# Nanobody design against a Bacillota two-component response regulator

Target, a two-component response regulator from Bacillota (possibly a single domain): MNRLAYKNRSEVGFIDFDKIIFIEKLQNKTIIHTKNNEIEIHSSLNSVYDKLDKEIFIRTHRSYIVNINHIKKIIPWGQKTYRIIFKGIDEDALFSYERYKDFKDKVCQF

Starting nanobody, numbered sequentially along the chain: QVQLVESGGGLVQPGRSLRLSCAASGYTISGSPSAWYRQAPGKQRELVASIFDADEIDYADSVKGRFTISRDNGKNTVYLQMNSLKPEDTAVYYCNVGIRKYWGQGTQVTVSS

Structure prediction before any mutation:
């Protein structure tokens, strides 16, 4: 199935994986970012990640899950962290150094 | 409704210290990334220091060992302690929360004889 089922205070909903740009843990809330809106959900980031297609989504940081198909570029932010820049939105996510190293070894061969 | 107010900038001689403060309102800084950036005239804005949690702190090479980022979640405030200031540290310093999402107005730091 190519959709994430979610629940929050207002609704039980479904969102296609390709509409999800990234998901973050922010101030004890889990927030799905799409091109047009942000959806707060009651599930933890770990619980959400377990439901996602691991061919499409990666856990880039303890506070971020990212859809690889929406990544525009990945650039250094500091010594130990990378900034993930997306197509079509101005919000960024983070890639931890250790997870980026593993990701680069698997997909980019640079 | 999100406001970031920087303070603590000024004119100082080389080798001296300053402490910048960034008080946030309308946004809770605990559990989210915070950062200090700076921009010297004619240059691009650059990351100086970032803090996510107590163990996810990062610094630009040019300030490592001299600057310390910290925050007080109870006061909803981010700090930058700047020691051993050099003329090259002269810039407008900007507080940022939410990975480039919310910005302060900037505070001038000038290091000059």
């Amino acid at each position: 199935m190519n959709r994430l089922a979610y629940k929050n205070r207002s609704e039980v909903g479904f969102i296609d994986f390709d509409k999800i740009i990234f998901i973050e843990k922010l101030q004890n809330k889990t927030i799905i970012h799409t091109k047009n809106n942000e959806i707060e959900i009651h599930s933890s980031l770990n619980s959400v990640y377990d439901k996602l297609d691991k061919e499409i989504f990666i856990r880039t940081h303890r506070s971020y899950i990212v859809n690889i198909n929406h990544i525009k570029k990945i650039i250094p932010w500091g010594q130990k962290t990378y900034r993930i820049i997306f197509k079509g939105i101005d919000e960024d996510a983070l890639f931890s150094y250790e997870r980026y190293k593993d990701f680069k070894d698997k997909v980019c061969q640079f | 409704q999100v406001q970031l107010v920087e303070s603590g900038g000024g004119l100082v001689q080389p080798g001296r210290s300053l402490r910048l403060s960034c008080a946030a309102s309308g946004y809770t800084i605990s559990g989210s990334p915070s950062a200090w950036y700076r921009q010297a005239p004619g240059k691009q804005r650059e990351l100086v220091a970032s803090i996510f949690d107590a163990d996810e702190i990062d610094y630009a090479d040019s300030v490592k060992g001299r600057f310390t980022i910290s925050r007080d979640n109870g006061k909803n405030t981010v700090y930058l302690q700047m020691n051993s200031l050099k003329p090259e540290d002269t810039a407008v310093y900007y507080c940022n929360v939410g990975i480039r999402k919310y910005w302060g107005q900037g505070t001038q730091v000038t290091v000059s004889s």

All structures and changes in binding described here are predictions, not measurements.

Round 1. Placing glutamate at the binder's CDR3 position Arg100 should make binding tighter. The arginine lies against target Arg83, bringing like charges together. Glutamate keeps that contact and forms a salt bridge, so replacing repulsion with attraction probably explains the gain. Binder Ile99 also reaches Arg83, while binder Asp61 loses its hydrogen bond to target Gln79. Glu100 enters the parent sequence.

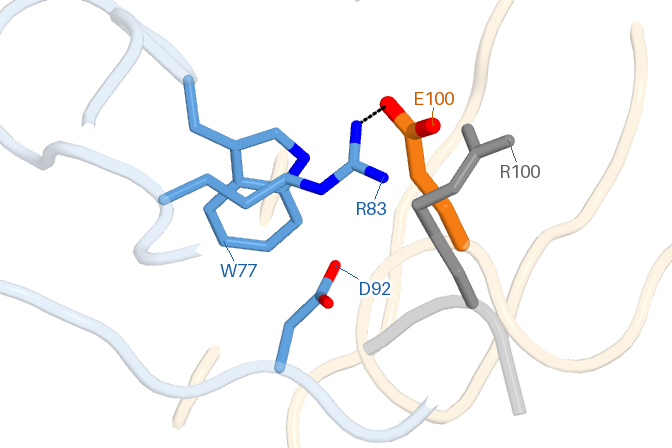
Glutamate in place of Arg100 near target Trp77, Arg83 and Asp92, with the old side chain gray, the new one orange and target residues blue. The close-ups each come from a single predicted structure, whose polar contacts are dashed; the discussion ignores those that don't recur across predictions.

Round 2. The binder takes leucine in place of Ile99 and asparagine in place of Glu100, and its predicted affinity holds about steady. Leucine keeps this CDR3 position against target Asp92, Ala93 and Leu94, trading Arg83 for Trp77. Asparagine gives up the salt bridge and only grazes Arg83 and Asp92. A gain may offset a loss, but the effects cannot be separated. Neither substitution is kept.

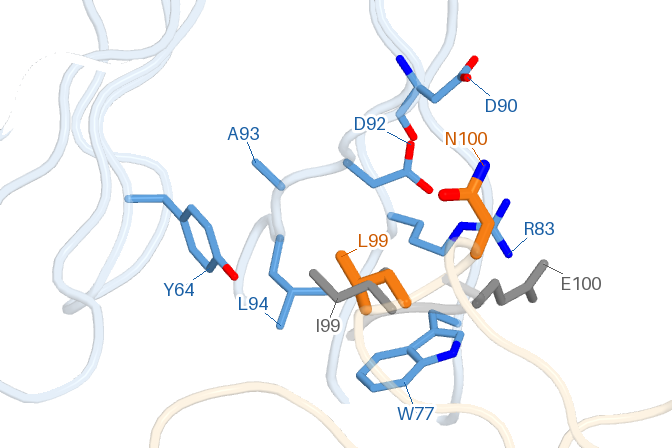
Leucine in place of Ile99 and asparagine in place of Glu100, with target Trp77, Arg83, Asp92 and Leu94.

Round 3. The expected effect of valine in place of Gly31, in CDR1, is strongly detrimental. Glycine just brushes target Leu26 and Gln27, and the variant cannot be placed reliably on the target. The loop may need glycine's small size or backbone freedom. Gly31 stays.

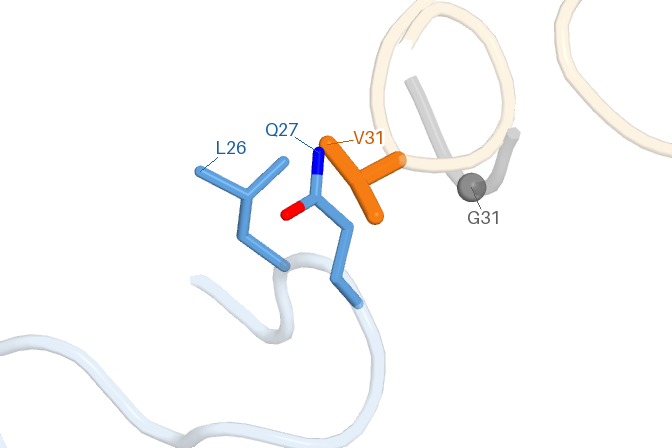
Valine in place of Gly31, overlaid on the parent's pose beside target Leu26 and Gln27.

Round 4. Relative to the parent sequence, proline in place of Asp53 is predicted to strongly disfavor complex formation. This CDR2 aspartate forms a salt bridge with Arg62 in a target loop. Proline removes the charge and restricts the backbone, and either could explain why no dependable binding arrangement emerges. Asp53 is retained.

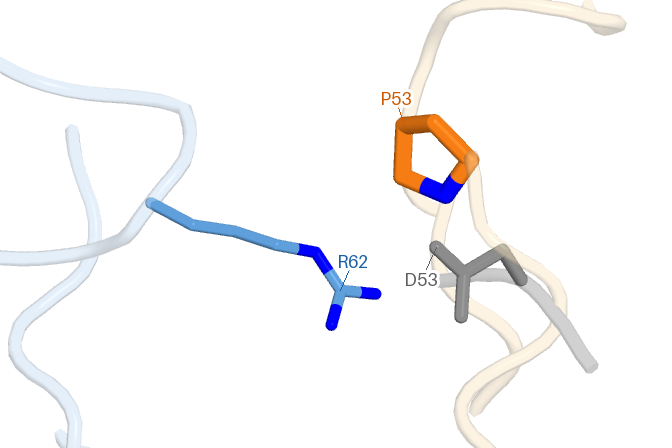
Proline in place of Asp53, beside target Arg62.

Round 5. Introducing asparagine in place of Ser32 and lysine in place of Glu100 should make binding much weaker. Ser32, in CDR1, makes only glancing contact with target Leu26, whereas Glu100 pairs with target Arg83. The variant's position on the target is uncertain. Restoring a positive charge beside Arg83 is a plausible cause, though the asparagine may contribute. Both are dropped.

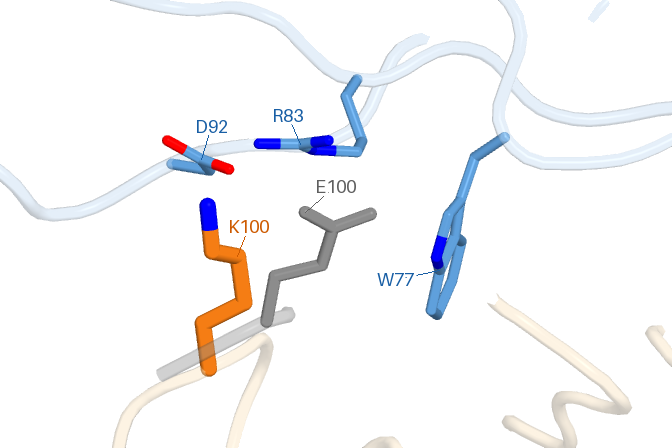
Lysine in place of Glu100, with target Trp77, Arg83 and Asp92.

Round 6. With asparagine in place of Ile99, the binder's predicted affinity falls sharply. Isoleucine rests against target Arg83, Asp92, Ala93 and Leu94, and the variant yields no trustworthy model of the complex. A polar amide is probably a poor replacement for hydrocarbon against alanine and leucine. The parent sequence is unchanged.

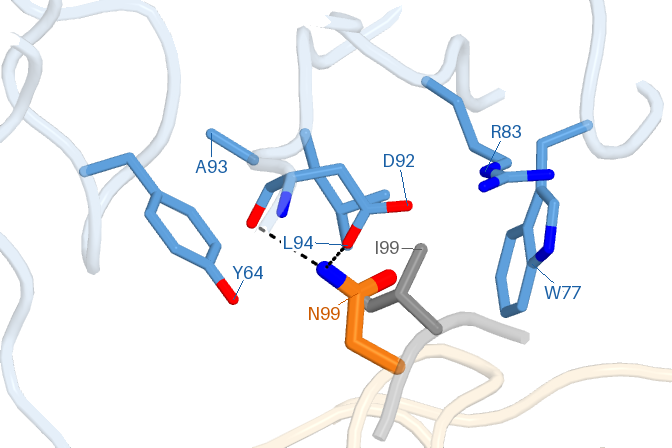
Asparagine in place of Ile99, with target Arg83, Asp92, Ala93 and Leu94.

Round 7. For asparagine in place of Asp58, in CDR2, little effect on affinity is expected. Aspartate lies along target Gly78, Gln79 and Lys80 and hydrogen-bonds to the backbone of the latter two. Asparagine preserves those bonds and adds one to target Thr81, while binder Asp61 and Lys64 bond to Gln79. Shape and hydrogen bonding thus appear to matter more here than charge. Asp58 stays.

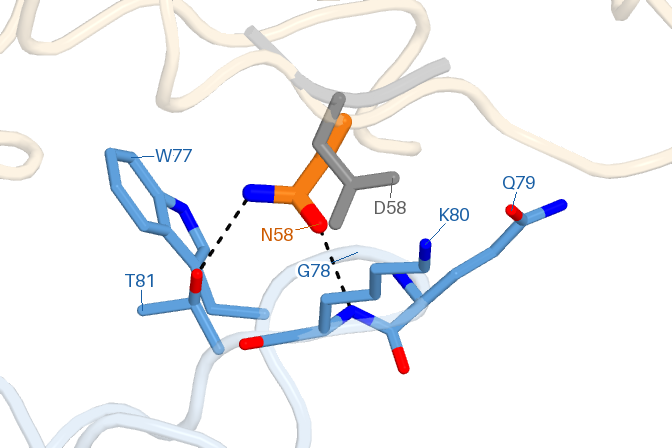
Asparagine in place of Asp58, along target Gly78, Gln79, Lys80 and Thr81.

Round 8. Compared with the parent sequence, glycine in place of Pro33 together with arginine in place of Gly98 is predicted to favor complex formation. Position 33, in CDR1, gives up its contact with target Trp77. Position 98, in CDR3, goes from no lasting contact to salt bridges with target Glu24 and Glu91. Binder Ser30, Asp55 and Lys101 also engage target Gln27, Arg62 and Glu91, respectively. Charge pairing is an appealing explanation, but the gain belongs to both substitutions together, and both are carried forward.

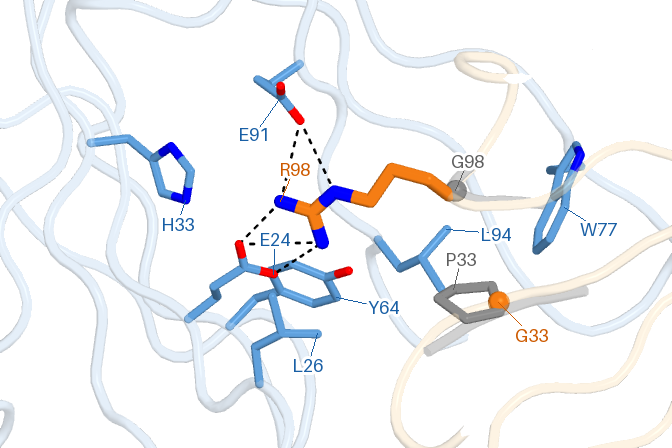
Arginine in place of Gly98 and glycine in place of Pro33, with target Glu24, Trp77 and Glu91.

Round 9. Putting leucine in place of Ser50, in CDR2, should tighten binding. Both side chains touch target Trp77, but leucine offers the indole ring more nonpolar surface, which likely accounts for the improvement. The backbone of binder Tyr59 also gains a hydrogen bond to target Gln79. Leu50 joins the parent sequence.

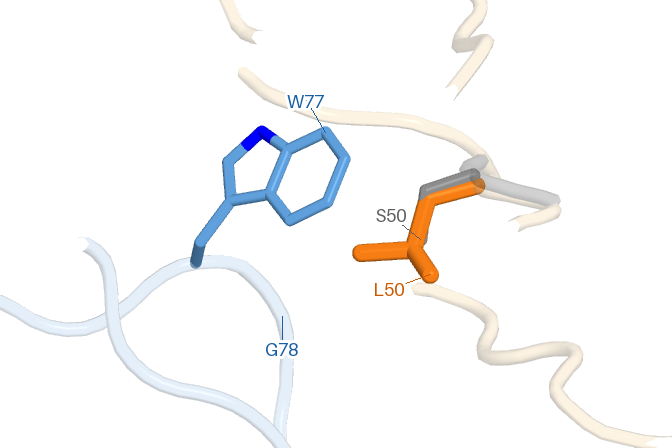
Leucine in place of Ser50, beside target Trp77 and Gly78.

Round 10. The binder receives isoleucine in place of Asp58, and its computed affinity drops steeply. No reliable bound structure results. Unlike aspartate or asparagine, the isoleucine side chain cannot hydrogen-bond to the backbone of target Gln79 and Lys80, and may leave those polar groups without a partner. The substitution is discarded.

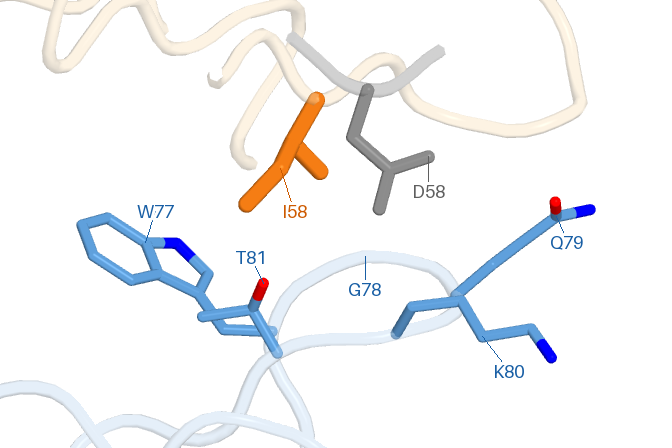
Isoleucine in place of Asp58, with the target's stretch from Trp77 to Thr81.

Round 11. From leucine in place of Gly33 and methionine in place of Phe52, little net effect on affinity is expected. Leucine leans on target Trp77, which glycine only skims. Methionine, in CDR2, keeps phenylalanine's contacts with target His61 and Leu94 but loses Ser63 and Tyr64. CDR1 also rearranges its hold on target Gln27, bonding through Gly31 instead of Ser30. These changes may cancel, and neither substitution is adopted.

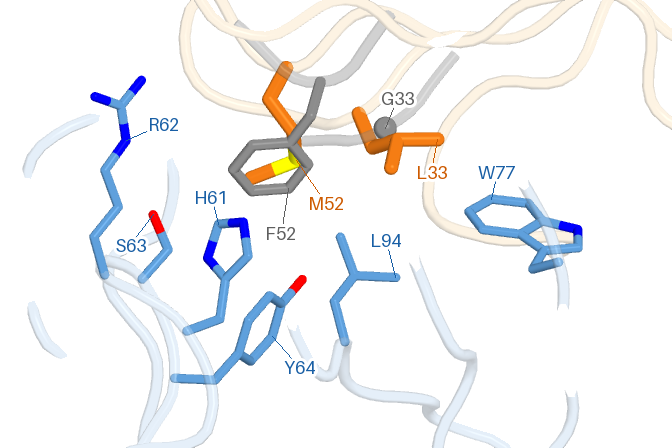
Methionine in place of Phe52 and leucine in place of Gly33, with target His61, Tyr64, Trp77 and Leu94.

Round 12. Relative to the parent sequence, histidine in place of Glu56 seems in the model to leave complex formation largely unaffected. This CDR2 glutamate hydrogen-bonds to target His61 and forms a salt bridge with Arg62. Histidine gives up both and rests on target Thr81, while binder Lys101 gains a salt bridge with target Asp90. Either the new contacts compensate or Glu56 contributes less than its contacts suggest. It remains in the parent sequence.

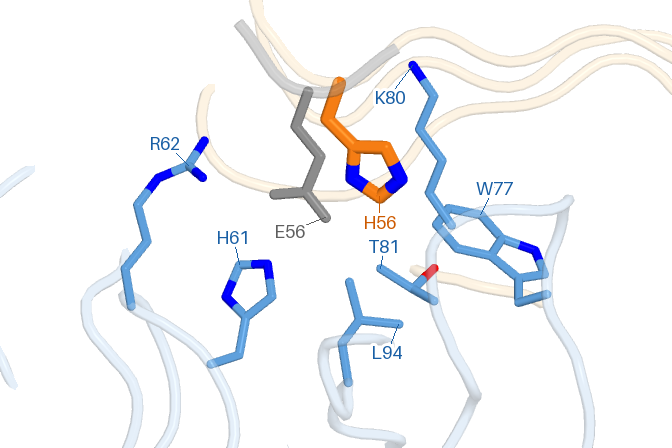
Histidine in place of Glu56, with target His61, Arg62 and Thr81.

Round 13. Introducing methionine in place of Gly31 should weaken binding. Methionine settles against target Leu26, which glycine hardly reaches, but binder Thr28 and Ser30 lose their backbone hydrogen bonds to target Gln27. As with valine, a side chain here probably disturbs CDR1, costing more than the new contact supplies. Glycine is kept.

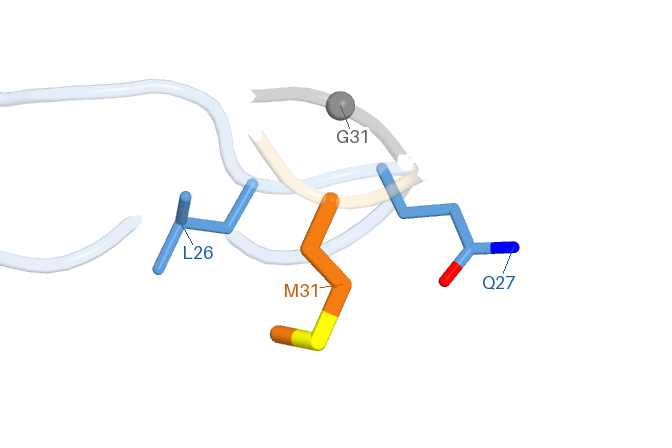
Methionine in place of Gly31, beside target Leu26 and Gln27.

Round 14. The binder is given leucine in place of Gly31 and valine in place of Ile99, and its predicted affinity falls a long way. Leucine touches target Gln27, but binder Thr28 and Ser30 again let go of that residue. The shorter valine keeps target Leu94 and picks up Trp77, while losing Arg83 and Asp92. The decline fits the other substitutions at position 31, though valine's share is unknown. Neither is retained.

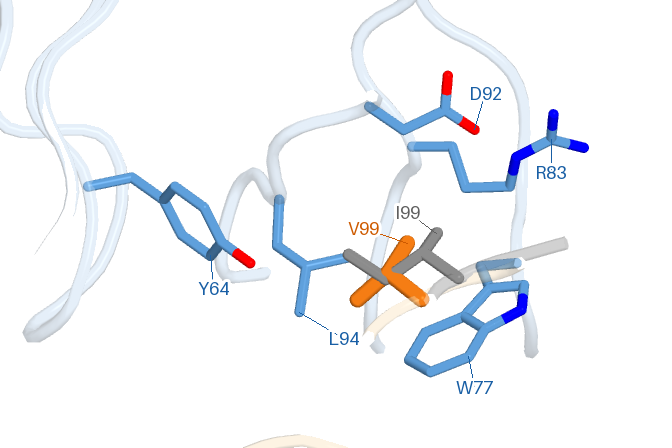
Valine in place of Ile99, with target Trp77, Arg83, Asp92 and Leu94.

Round 15. The predicted effect of tyrosine in place of Arg98 is strongly detrimental. Tyrosine hydrogen-bonds to target Glu24 and lies against Leu26, but cannot reproduce arginine's salt bridges with Glu24 and Glu91. Binder Tyr59 also loses its bond to target Gln79. This acidic patch appears to need a positive charge more than an aromatic ring, and Arg98 stays.

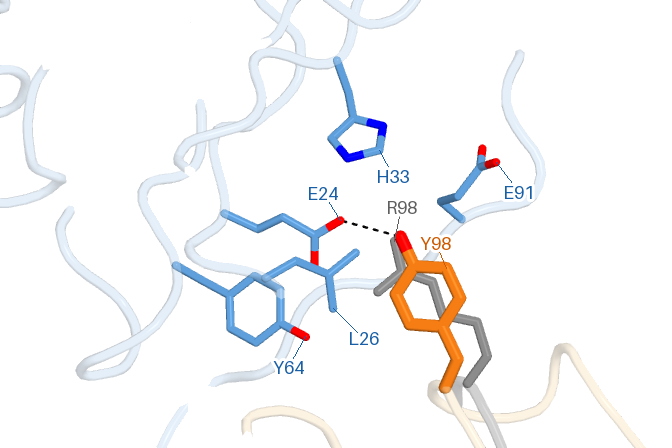
Tyrosine in place of Arg98, with target Glu24, Leu26 and Glu91.

Round 16. Against the parent sequence, leucine in place of Phe52 with tyrosine in place of Asp58 is predicted to disfavor complex formation heavily. Leucine, like methionine earlier, holds target His61 and Leu94 but not Ser63 or Tyr64. Tyrosine touches target Lys80 without aspartate's hydrogen bonds to the loop backbone. Losing those bonds is the likelier cause, given round 10, but neither substitution is tested alone. Both are set aside.

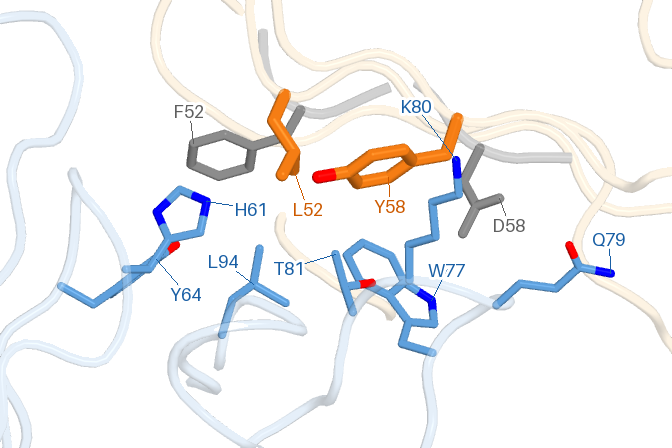
Leucine in place of Phe52 and tyrosine in place of Asp58, with target His61, Gln79, Lys80 and Leu94.

Round 17. Combining threonine in place of Ala35 with lysine in place of Ile99 should make binding far weaker. Position 35, in CDR1, only grazes target Trp77 with either residue. Lysine gains a salt bridge with target Asp92 and a hydrogen bond to Tyr64, while binder Phe52 loses contact with Tyr64 and binder Glu100 sits less closely against target Arg83. Burying a charge near target Trp77 and Leu94 may be costly, although threonine could also be responsible. The parent sequence stands.

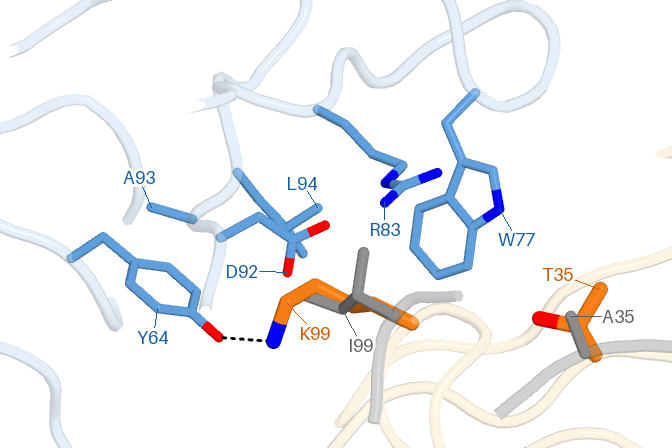
Lysine in place of Ile99 and threonine in place of Ala35, with target Tyr64, Trp77, Asp92 and Leu94.

Round 18. With serine in place of Asp58, the binder's predicted affinity falls. Serine still touches target Gly78 and bonds to the backbone of Gln79, but loses Lys80. It appears too short to do the whole job of aspartate or asparagine, though it fares better than isoleucine. Asp58 is kept.

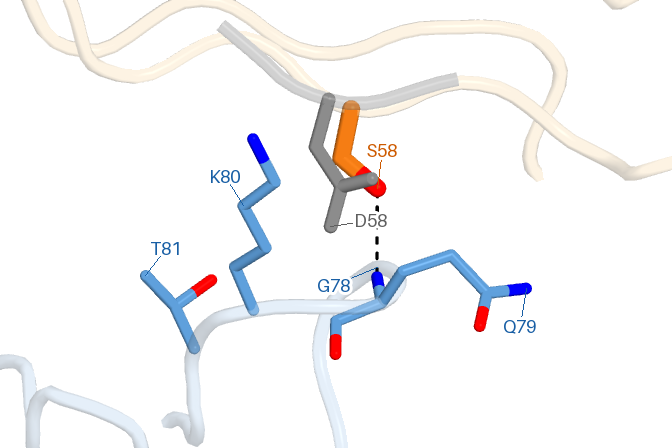
Serine in place of Asp58, along target Gly78, Gln79, Lys80 and Thr81.

Round 19. The expected effect of valine in place of Leu50 together with leucine in place of Ile99 is beneficial. Valine maintains the contact with target Trp77. Leucine keeps target Asp92 and Leu94, gives up Arg83, and adds Trp77 and Ala93. The binder's framework Tyr37 loses its hydrogen bond to Trp77. A better nonpolar fit around the indole may explain the gain, though it cannot be assigned to either substitution. Both are kept.

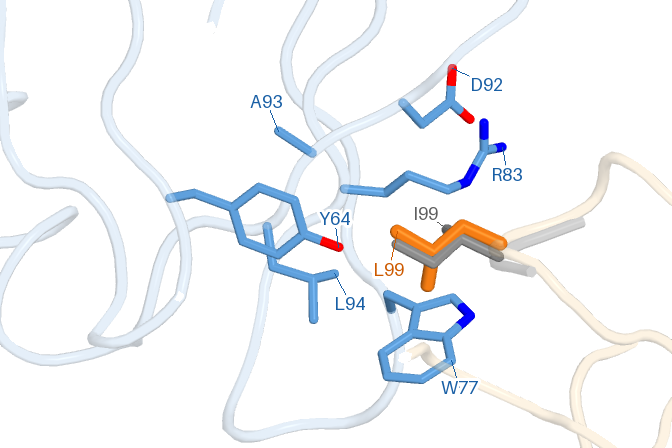
Leucine in place of Ile99, with target Trp77, Asp92, Ala93 and Leu94.

The round 19 design is the best overall, with a confidently modelled interface and predicted binding far better than at the start. It carries Gly33, Val50, Arg98, Leu99 and Glu100.

Final sequence: QVQLVESGGGLVQPGRSLRLSCAASGYTISGSGSAWYRQAPGKQRELVAVIFDADEIDYADSVKGRFTISRDNGKNTVYLQMNSLKPEDTAVYYCNVRLEKYWGQGTQVTVSS

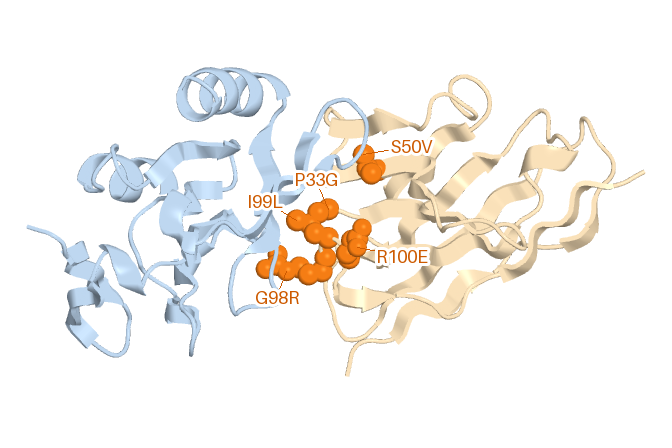
The final complex, with the target pale blue, the binder pale orange and side chains that differ from the start as orange spheres.

The predictions favor a nonpolar center flanked by matched charges. Binder Leu47, Val50 and Leu99 meet target Trp77, while Phe52 and Leu99 cover target Leu94. Positions 50 and 99 do best with aliphatic side chains. Around them, the target favors arginine at binder position 98 for its Glu24 and Glu91, and glutamate at 100 for its Arg83. Binder Asp53 pairs with target Arg62, as does the more replaceable Glu56. Position 58 needs aspartate or asparagine to bond with the backbone of target Gln79 and Lys80, and glycine at 31 appears to let CDR1 hold target Gln27.

The predictions argue against larger residues at binder position 31, proline at 53, nonpolar, bulky or shorter side chains at 58, loss of the positive charge at 98, polar residues at 99 and a positive charge at 100. A new contact is no guarantee of improvement, since several variants gain one while losing others and are predicted to bind more weakly.